# A minibinder against a Marinobacter DUF6036 domain-containing protein

Target sequence: MTEIYRDTPMAKAIFEMFDNLADFLEDRGAKPGSCKAYIFGGCALHLHTNARGSSDLDIELEAMERISPNELVLALDEVFFDDPETGPSSIVFDPNFTPTLAPLHEDYQEDAIWLNRNEEDSPIWVYLVQKVDLAVSKLGRYGDQDIDDIHTLFDHGLSIEEFKYRAEEARKYFPGNLNRLTGNITHVIKTYTK

Starting minibinder: DDELGYLRVRFVRDLDNEDAGPPLIFDPMNPDGEIVRSTLSNEEVDASDPEGAIEALEDRIDELEDEISDAQAAEVLRILKLYLEMN

The predicted pose of the binder on its target:
């Protein structure tokens, strides 16, 4: 069961940010699907679980046409929303986020969920990384927030068997310390295996 | 002036050497996806000397001058700093 929270105030703010980027790309004559975005981080966690985490928009962007960093920051301007629990809130694009240094299975993009499939004429196709790939991506840093986020993903149907497989494969594509990554993998497996 | 070429980052992972991160290779690319001229690498980076690694790559970037844009150079250094922090 893969339920995605599309109608929460936070989800609507996330989609508004991409609508603004789409308008920018259309004004420059971008073709349908010429830009792809893959959502990670707290926004991905929210879309999968309804959880409240970091309000940073952490994305990987692939564009056939180049977008300057300054133009991208302007196009993904901060969006405000009213959160049911915390009140006035916003989503802020994080231009410094990169999945390049995160542990990820080689197929994380191919397996990502196409969020705006009903808008295939849009110049930007927006994807949500799978729960398992989101969880594995947090093993690189594995701080207290990452541990809590992984717990939330397991509470929302993340399979320990899928996690084990994807995490082990991600070791091949991780540029950091493999002993530390393996220790983090082991910690999750011990926590969520009877 | 601010030419926006992309930066490709790659590495070869040695699964037998679990304690050391691999050298990162940075390919500054033109809009057509071609490597502009030269790659950069933090080859033989000592994780215990992150300031030295940063200075070495800054010197290599200076040698490239007009072959790498300011944006690409900034991205190389940003990724290197994150890599050194994780290792």
């Amino acid at each position: 069961m893969t339920e995605i929270y599309r109608d929460t105030p936070m989800a609507k703010a996330i989609f508004e940010m991409f609508d603004n980027l789409a308008d920018f790309l259309e004004d420059r004559g971008a073709k349908p699907g010429s830009c792809k975005a893959y959502i990670f981080g707290g926004c991905a966690l929210h879309l999968h679980t309804n959880a409240r985490g970091s309000s940073d928009l952490d994305i990987e962007l692939e564009a056939m046409e180049r977008i300057s960093p300054n133009e991208l920051v302007l196009a993904l301007d901060e969006v405000f929303f009213d959160d049911p629990e915390t009140g006035p809130s916003s989503i802020v694009f994080d231009p410094n986020f990169t999945p390049t240094l995160a542990p990820l299975h080689e197929d994380y993009q191919e397996d990502a969920i196409w969020l705006n499939r009903n808008e295939e004429d849009s110049p930007i196709w927006v994807y949500l990384v799978q729960k398992v790939d989101l969880a594995v991506s947090k093993l690189g840093r594995y701080g207290d927030q990452d541990i809590d986020d992984i717990h939330t993903l397991f509470d929302h149907g993340l399979s320990i068997e899928e996690f084990k497989y994807r995490a082990e494969e991600a070791r091949k594509y991780f540029p950091g310390n493999l002993n530390r990554l393996t220790g983090n993998i082991t910690h999750v497996i011990k926590t969520y295996t009877k | 002036d601010d030419e926006l070429g992309y930066l490709r980052v790659r590495f070869v992972r040695d699964l037998d050497n679990e304690d050391a991160g691999p050298p990162l290779i940075f390919d500054p690319m033109n809009p057509d996806g071609e490597i502009v001229r030269s790659t950069l690498s933090n080859e033989e980076v000592d994780a215990s000397d992150p300031e030295g690694a940063i200075e070495a790559l800054e010197d290599r970037i200076d040698e490239l001058e007009d072959e790498i844009s300011d944006a690409q150079a900034a991205e190389v250094l940003r990724i290197l700093k994150l890599y050194l922090e994780m290792n």

Every structure here is computed, and every effect on binding comes from a calculation rather than an experiment.

## Binder helix 2 and the target's 171–180 segment

R78L+N87Y is likely a setback for predicted binding. In the parent, here the starting design, binder R78 on helix 2 rests against target N96 and hydrogen-bonds to its backbone, which a leucine side chain cannot do. The binder's last residue, N87, only grazes target P175, G176 and N177. The mutant has no reliable modelled placement, so the lost hydrogen bond and the added bulk both remain suspects.

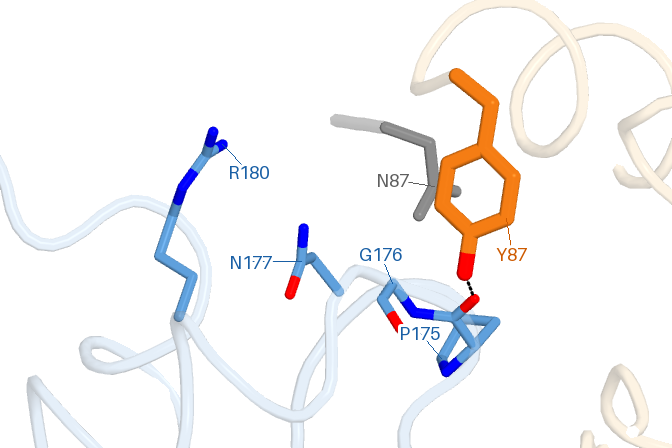
Binder N87Y beside target P175, G176, N177 and R180, with the old side chain in gray, the new one in orange and target residues in blue. Only one of the repeated predictions is pictured each time, with dashes for its possible hydrogen bonds; a bond that most other predictions lack is treated as absent in the text.

Per the model, binding after G5W+E18S falls far below the parent's. Binder loop residue E18 forms a salt bridge with target R171, lies against L178 and makes backbone hydrogen bonds with L178 and N179. Serine is short and uncharged, so it cannot supply that salt bridge. Binder G5 has no lasting contact, but tryptophan could restrict its loop. Both explanations are inferences, since the mutant cannot be placed with confidence.

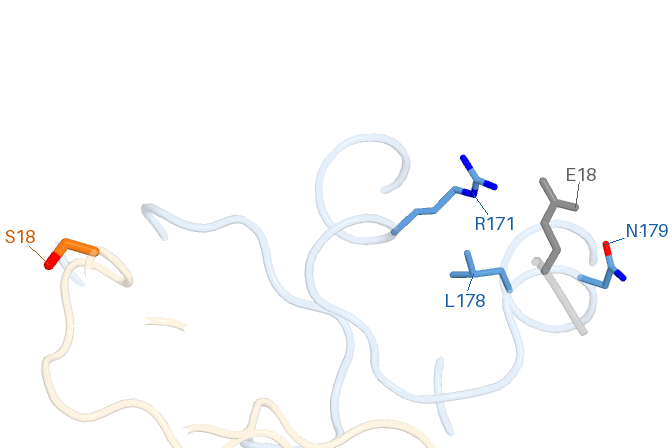
Binder E18S, overlaid on the parent's pose, near target R171, L178 and N179.

Note on L15R+R78V: predicted binding drops sharply. Binder loop residue L15 leans on target K172, where arginine would bring like charges together. Valine at binder position 78 gives up the hydrogen bond to target N96 and is less suited to a helix. Either could contribute, and no dependable complex emerges to show which.

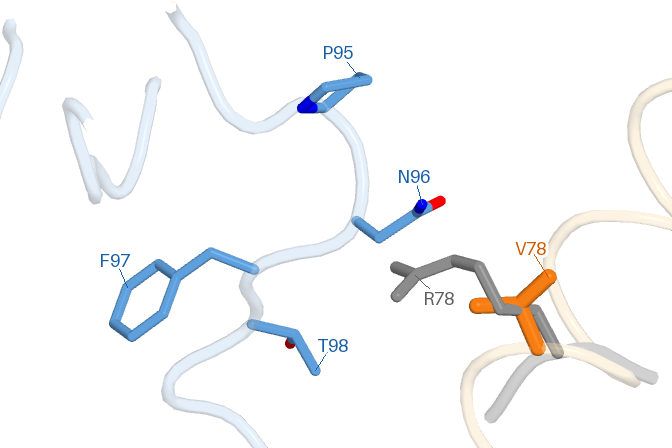
Binder R78V, overlaid on the parent's pose, near target P95, N96, F97 and T98.

From what the model says, E3R+R13G likely diminishes binding. Binder loop residue R13 lies along target K172 and L178 and hydrogen-bonds to the backbone of F174, P175 and G176. Glycine removes that whole side chain and makes the loop more flexible. Binder E3 only brushes target R66, but reversing its charge could add repulsion. The mutant's position is uncertain.

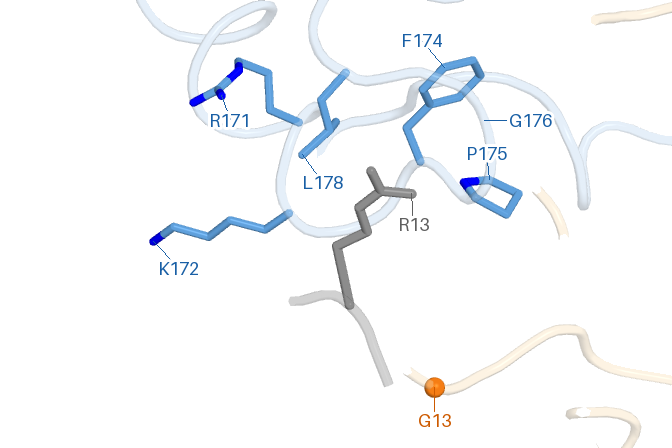
Binder R13G, overlaid on the parent's pose, near target K172, F174, P175, G176 and L178.

If we introduce F11I+L24S, we can expect much looser binding. Binder F11, on strand 1, sits against target Y173, F174 and P175, a cluster of rings that plausibly suits phenylalanine better than the smaller, branched isoleucine. Binder L24, on strand 2, hardly reaches target P175, so serine there may instead disturb the binder's own packing. The model finds no convincing arrangement for this mutant.

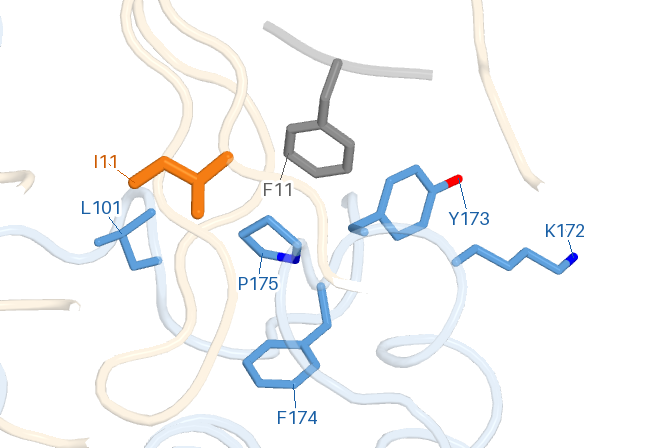
Binder F11I, overlaid on the parent's pose, near target L101, Y173, F174 and P175.

## The binder's N-terminal loop and target residues 66–69

L4R+P31L+I79E is likely a step backward in predicted binding. Binder loop residues L4 and P31 both touch target R66, while I79 on helix 2 meets target L101. The substitutions put a positive charge beside an arginine, remove a proline's stiffness and set a carboxylate against a hydrophobic residue. Any of these might cost binding, and the mutant's pose is too uncertain to tell them apart.

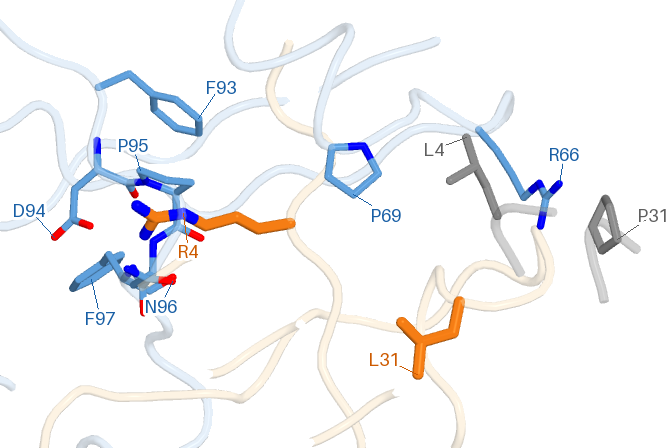
Binder L4R+P31L, overlaid on the parent's pose, with target R66, P69 and F93 through F97.

Per the model, binding after D2N+L4I+V36E rises far above the parent's, and this mutant becomes the new parent. The binder shifts on the target. Where L4 touched target R66, binder I4 makes a backbone-to-backbone hydrogen bond with target I67 and rests on P69. Binder E3 settles against target R66 and I67, and binder Y6 against target E62. In exchange, binder F11 leaves target Y173 and F174, and binder E18 loses its backbone bond to target L178.

Binder N2 only skims target S68 and P69, and binder position 36, on strand 3, has no lasting contact before or after. A better-seated N-terminal loop plausibly explains the gain, but no single substitution can take the credit.

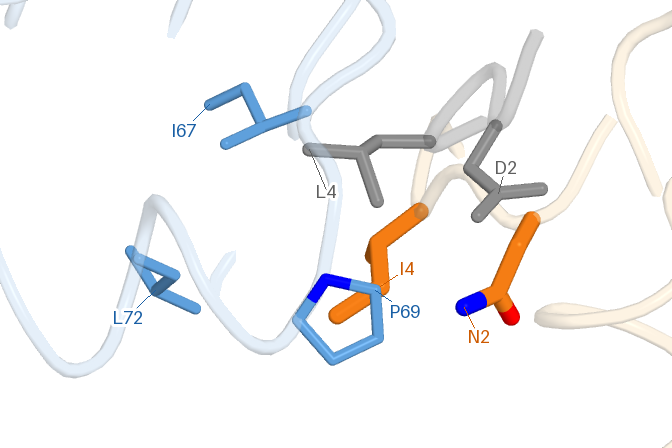
Binder L4I+D2N near target I67, P69 and L72, with the earlier binder overlaid on the mutant's pose.

Note on E3R+I4A: computed binding goes down. Binder E3 had a salt bridge with target R66, and binder I4 held target I67 and P69. In the mutant the pose shifts, leaving R3 faintly touching target K36 and Q109, and A4 just reaching target S34 and M64. Binder Y6 loses its backbone bond to target A63, and new bonds from binder R78 to the backbone of target P95 and F97 do not make up the difference. Charge reversal and a smaller side chain may together unseat the loop.

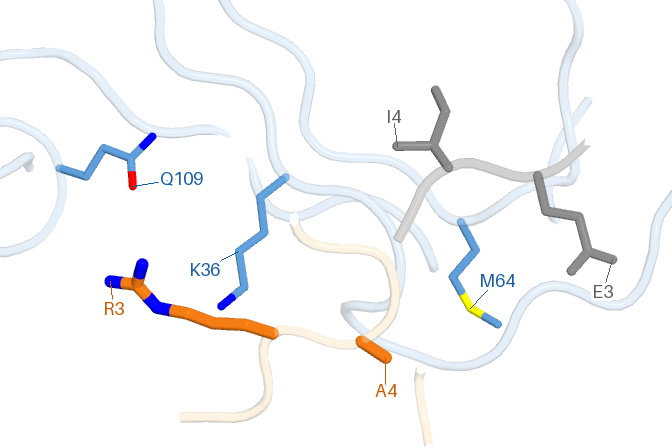
Binder E3R+I4A near target K36, M64 and Q109, with the parent overlaid on the mutant's pose.

From what the model says, E3N+I4V+R13Y likely weakens binding severely. Asparagine cannot keep the salt bridge to target R66, valine offers target P69 less surface, and tyrosine cannot reproduce arginine's hydrogen bonds to the target backbone at F174 through G176. Weakening two separate patches at once may explain the size of the loss, though there is no trustworthy pose to check this against.

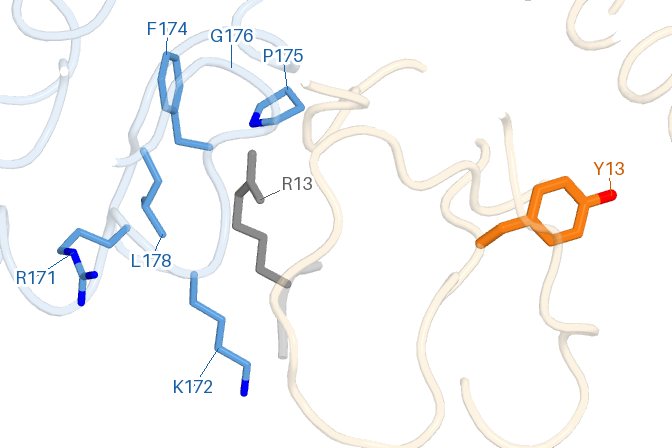
Binder R13Y, overlaid on the parent's pose, near target K172, F174, P175, G176 and L178.

If we introduce E3Y+P28F, the prediction is tighter binding, and both substitutions pass into the new parent. Binder Y3 trades glutamate's salt bridge for a hydrogen bond to target R66 and still lies against it, as aromatic rings often do with arginine. The backbone of binder P31 gains a hydrogen bond to that same arginine, and binder I35 now meets target M64. Binder position 28, on strand 2, has no lasting target contact with either side chain, but phenylalanine might help indirectly by reshaping its surroundings.

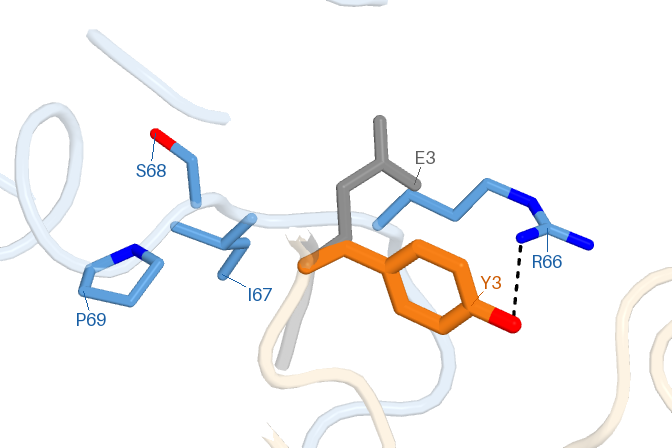
Binder E3Y beside target R66, I67, S68 and P69.

## The target's 60–64 stretch and 98–101 loop

R8H+L15V is likely a wash for predicted binding, so the parent stays. On strand 1, binder R8 makes only glancing contact with target E60, E62, Y108 and Q109, whereas H8 hydrogen-bonds to target E60. Binder V15 keeps leucine's contact with target K172 but no longer reaches R171. A small gain and a small loss may cancel, or neither may matter much.

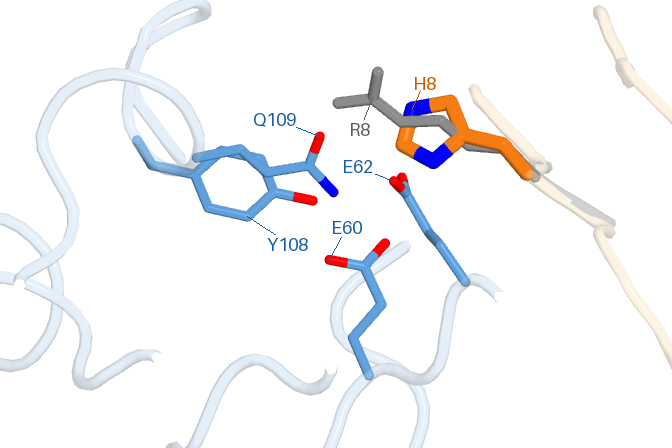
Binder R8H beside target E60, E62, Y108 and Q109.

Per the model, binding after I79Q+L82Y moves down from the parent's level. On helix 2, binder I79 now lies against target T98 and T100. Glutamine keeps those contacts and adds hydrogen bonds to both, while binder Y82 touches target L101 as leucine did. Elsewhere, binder L15 loses target R171 and binder M86 loses target P175. The local contacts do not explain the decline, although burying polar groups can cost more in lost hydration than new hydrogen bonds repay.

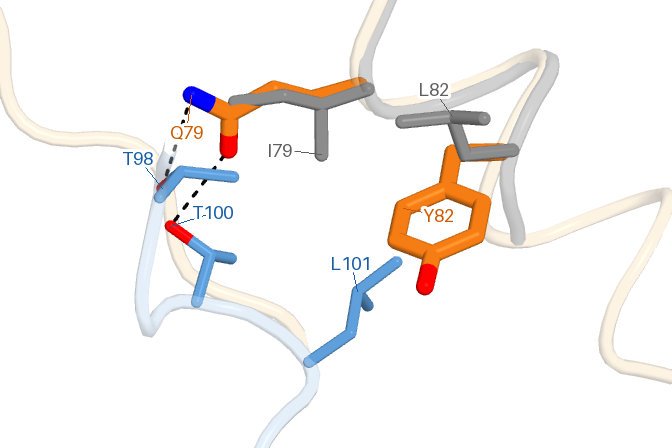
Binder I79Q+L82Y beside target T98, T100 and L101.

Note on N2M+Y6R+N87D: modelled binding weakens. Binder loop residue Y6 lies across target E62 and M64 and pairs its backbone with A63. R6 keeps the packing and adds a salt bridge to target E62, but the backbone pairing disappears. Binder M2 takes up target P69, while binder I4 loses both that contact and its bond to target I67. Binder D87 also lacks asparagine's hydrogen bond to the backbone of target P175. The new contacts apparently do not repay the lost hydrogen bonds.

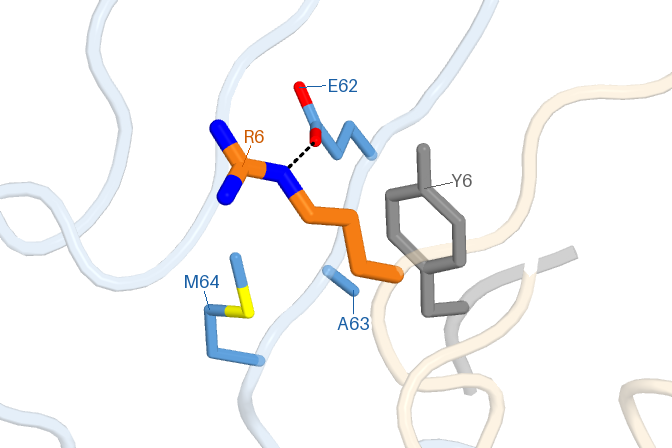
Binder Y6R beside target E62, A63 and M64.

## Backbone pairing at target I67, K172 and A63

From what the model says, N2D+I4L likely has little effect on binding, and the parent is kept. Binder L4 makes the same backbone bond to target I67 and contact with P69 as isoleucine, and binder position 2 stays at the margin. Both substitutions restore starting residues, so the earlier large gain does not require N2 and I4 in this background. Binder E36, or the later Y3 and F28, may sustain the arrangement.

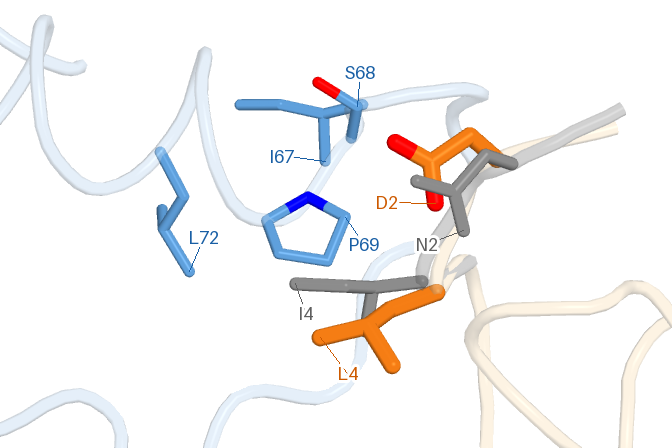
Binder I4L+N2D beside target I67, S68, P69 and L72.

If we introduce Y3W+R13W, we can expect roughly steady binding, and the parent again stays. Binder W3 rests on target R66 without tyrosine's hydrogen bond. Binder W13 preserves the backbone pairing with target K172, the packing against K172 and L178, and a bond to the F174 backbone, but loses the bonds to P175 and G176. Binder F11, L15 and P22 each shed some packing too. Arginine is therefore replaceable at position 13, perhaps because tryptophan offers both a broad surface and a suitably placed donor.

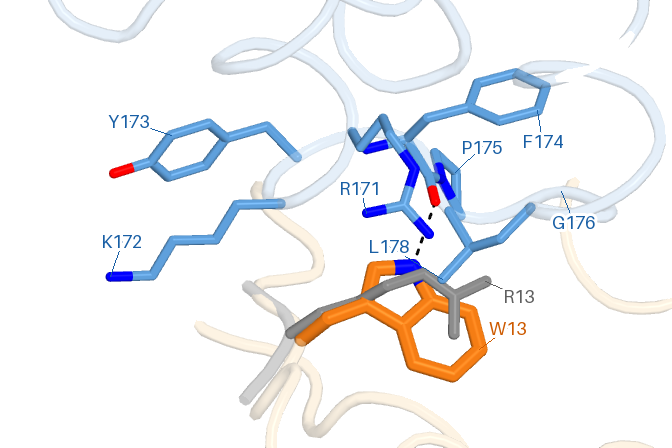
Binder R13W beside target R171 through G176 and L178.

N2L+Y6S is likely a setback for predicted binding. Binder L2, like asparagine, only brushes target S68 and P69. Binder S6 keeps the backbone bond to target A63 but loses tyrosine's packing against E62 and M64. This suggests that backbone pairing alone is not enough at position 6, although Y6S is not tested by itself.

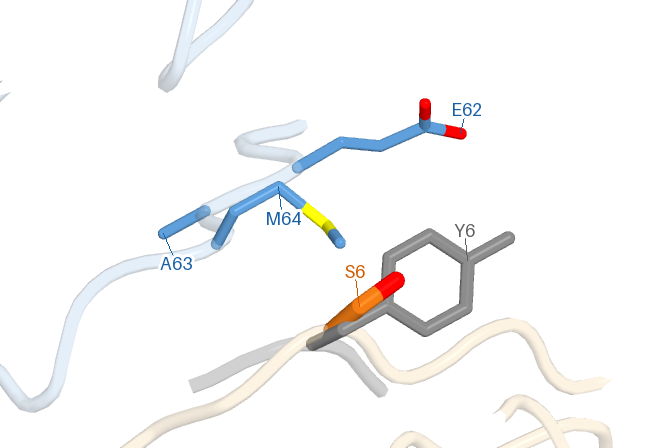
Binder Y6S beside target E62, A63 and M64.

## The whole interface

The best design carries D2N+E3Y+L4I+P28F+V36E. Its interface is modelled with confidence, and it is predicted to bind far better than the starting design.

Final sequence: DNYIGYLRVRFVRDLDNEDAGPPLIFDFMNPDGEIERSTLSNEEVDASDPEGAIEALEDRIDELEDEISDAQAAEVLRILKLYLEMN

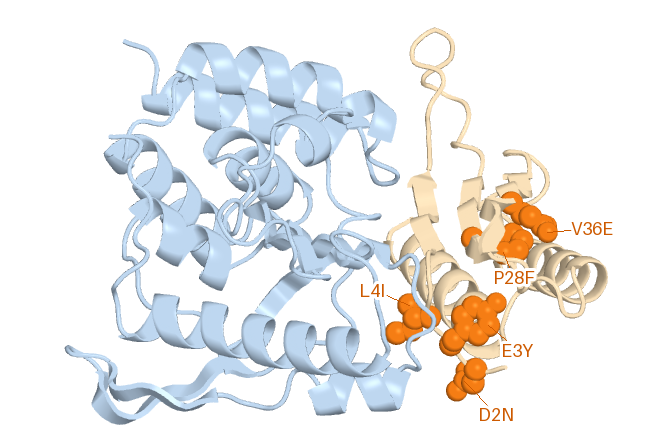
The final complex, with the target in pale blue, the binder in pale orange and side chains that differ from the start as orange spheres.

The predictions favor a binder whose N-terminal loop lies along target residues 62–69, with backbone bonds from binder position 4 to target I67 and from binder position 6 to target A63. They favor tyrosine or tryptophan at position 3 against target R66, isoleucine or leucine at position 4 against target P69, and tyrosine at position 6 over target E62 and M64.

At the target's 171–180 segment, the favored binder has F11 against target P175, a large hydrogen-bond donor such as arginine or tryptophan at position 13, leucine or valine at position 15 beside target K172, and E18 paired with target R171. On helix 2, it keeps R78 for the backbone of target N96, and hydrophobic I79 and L82 for target T98, T100 and L101.

The predictions disfavor mutants that sharply shrink binder positions 4, 6, 13 or 18, put arginine at 3, 4, 6 or 15, remove the ring at 11, make 78 aliphatic or make 79 polar. Because every mutant combines substitutions, these preferences are inferences. Overall, the modelled interface rewards backbone pairing supported by close packing, and an extra hydrogen bond or salt bridge does not guarantee a gain.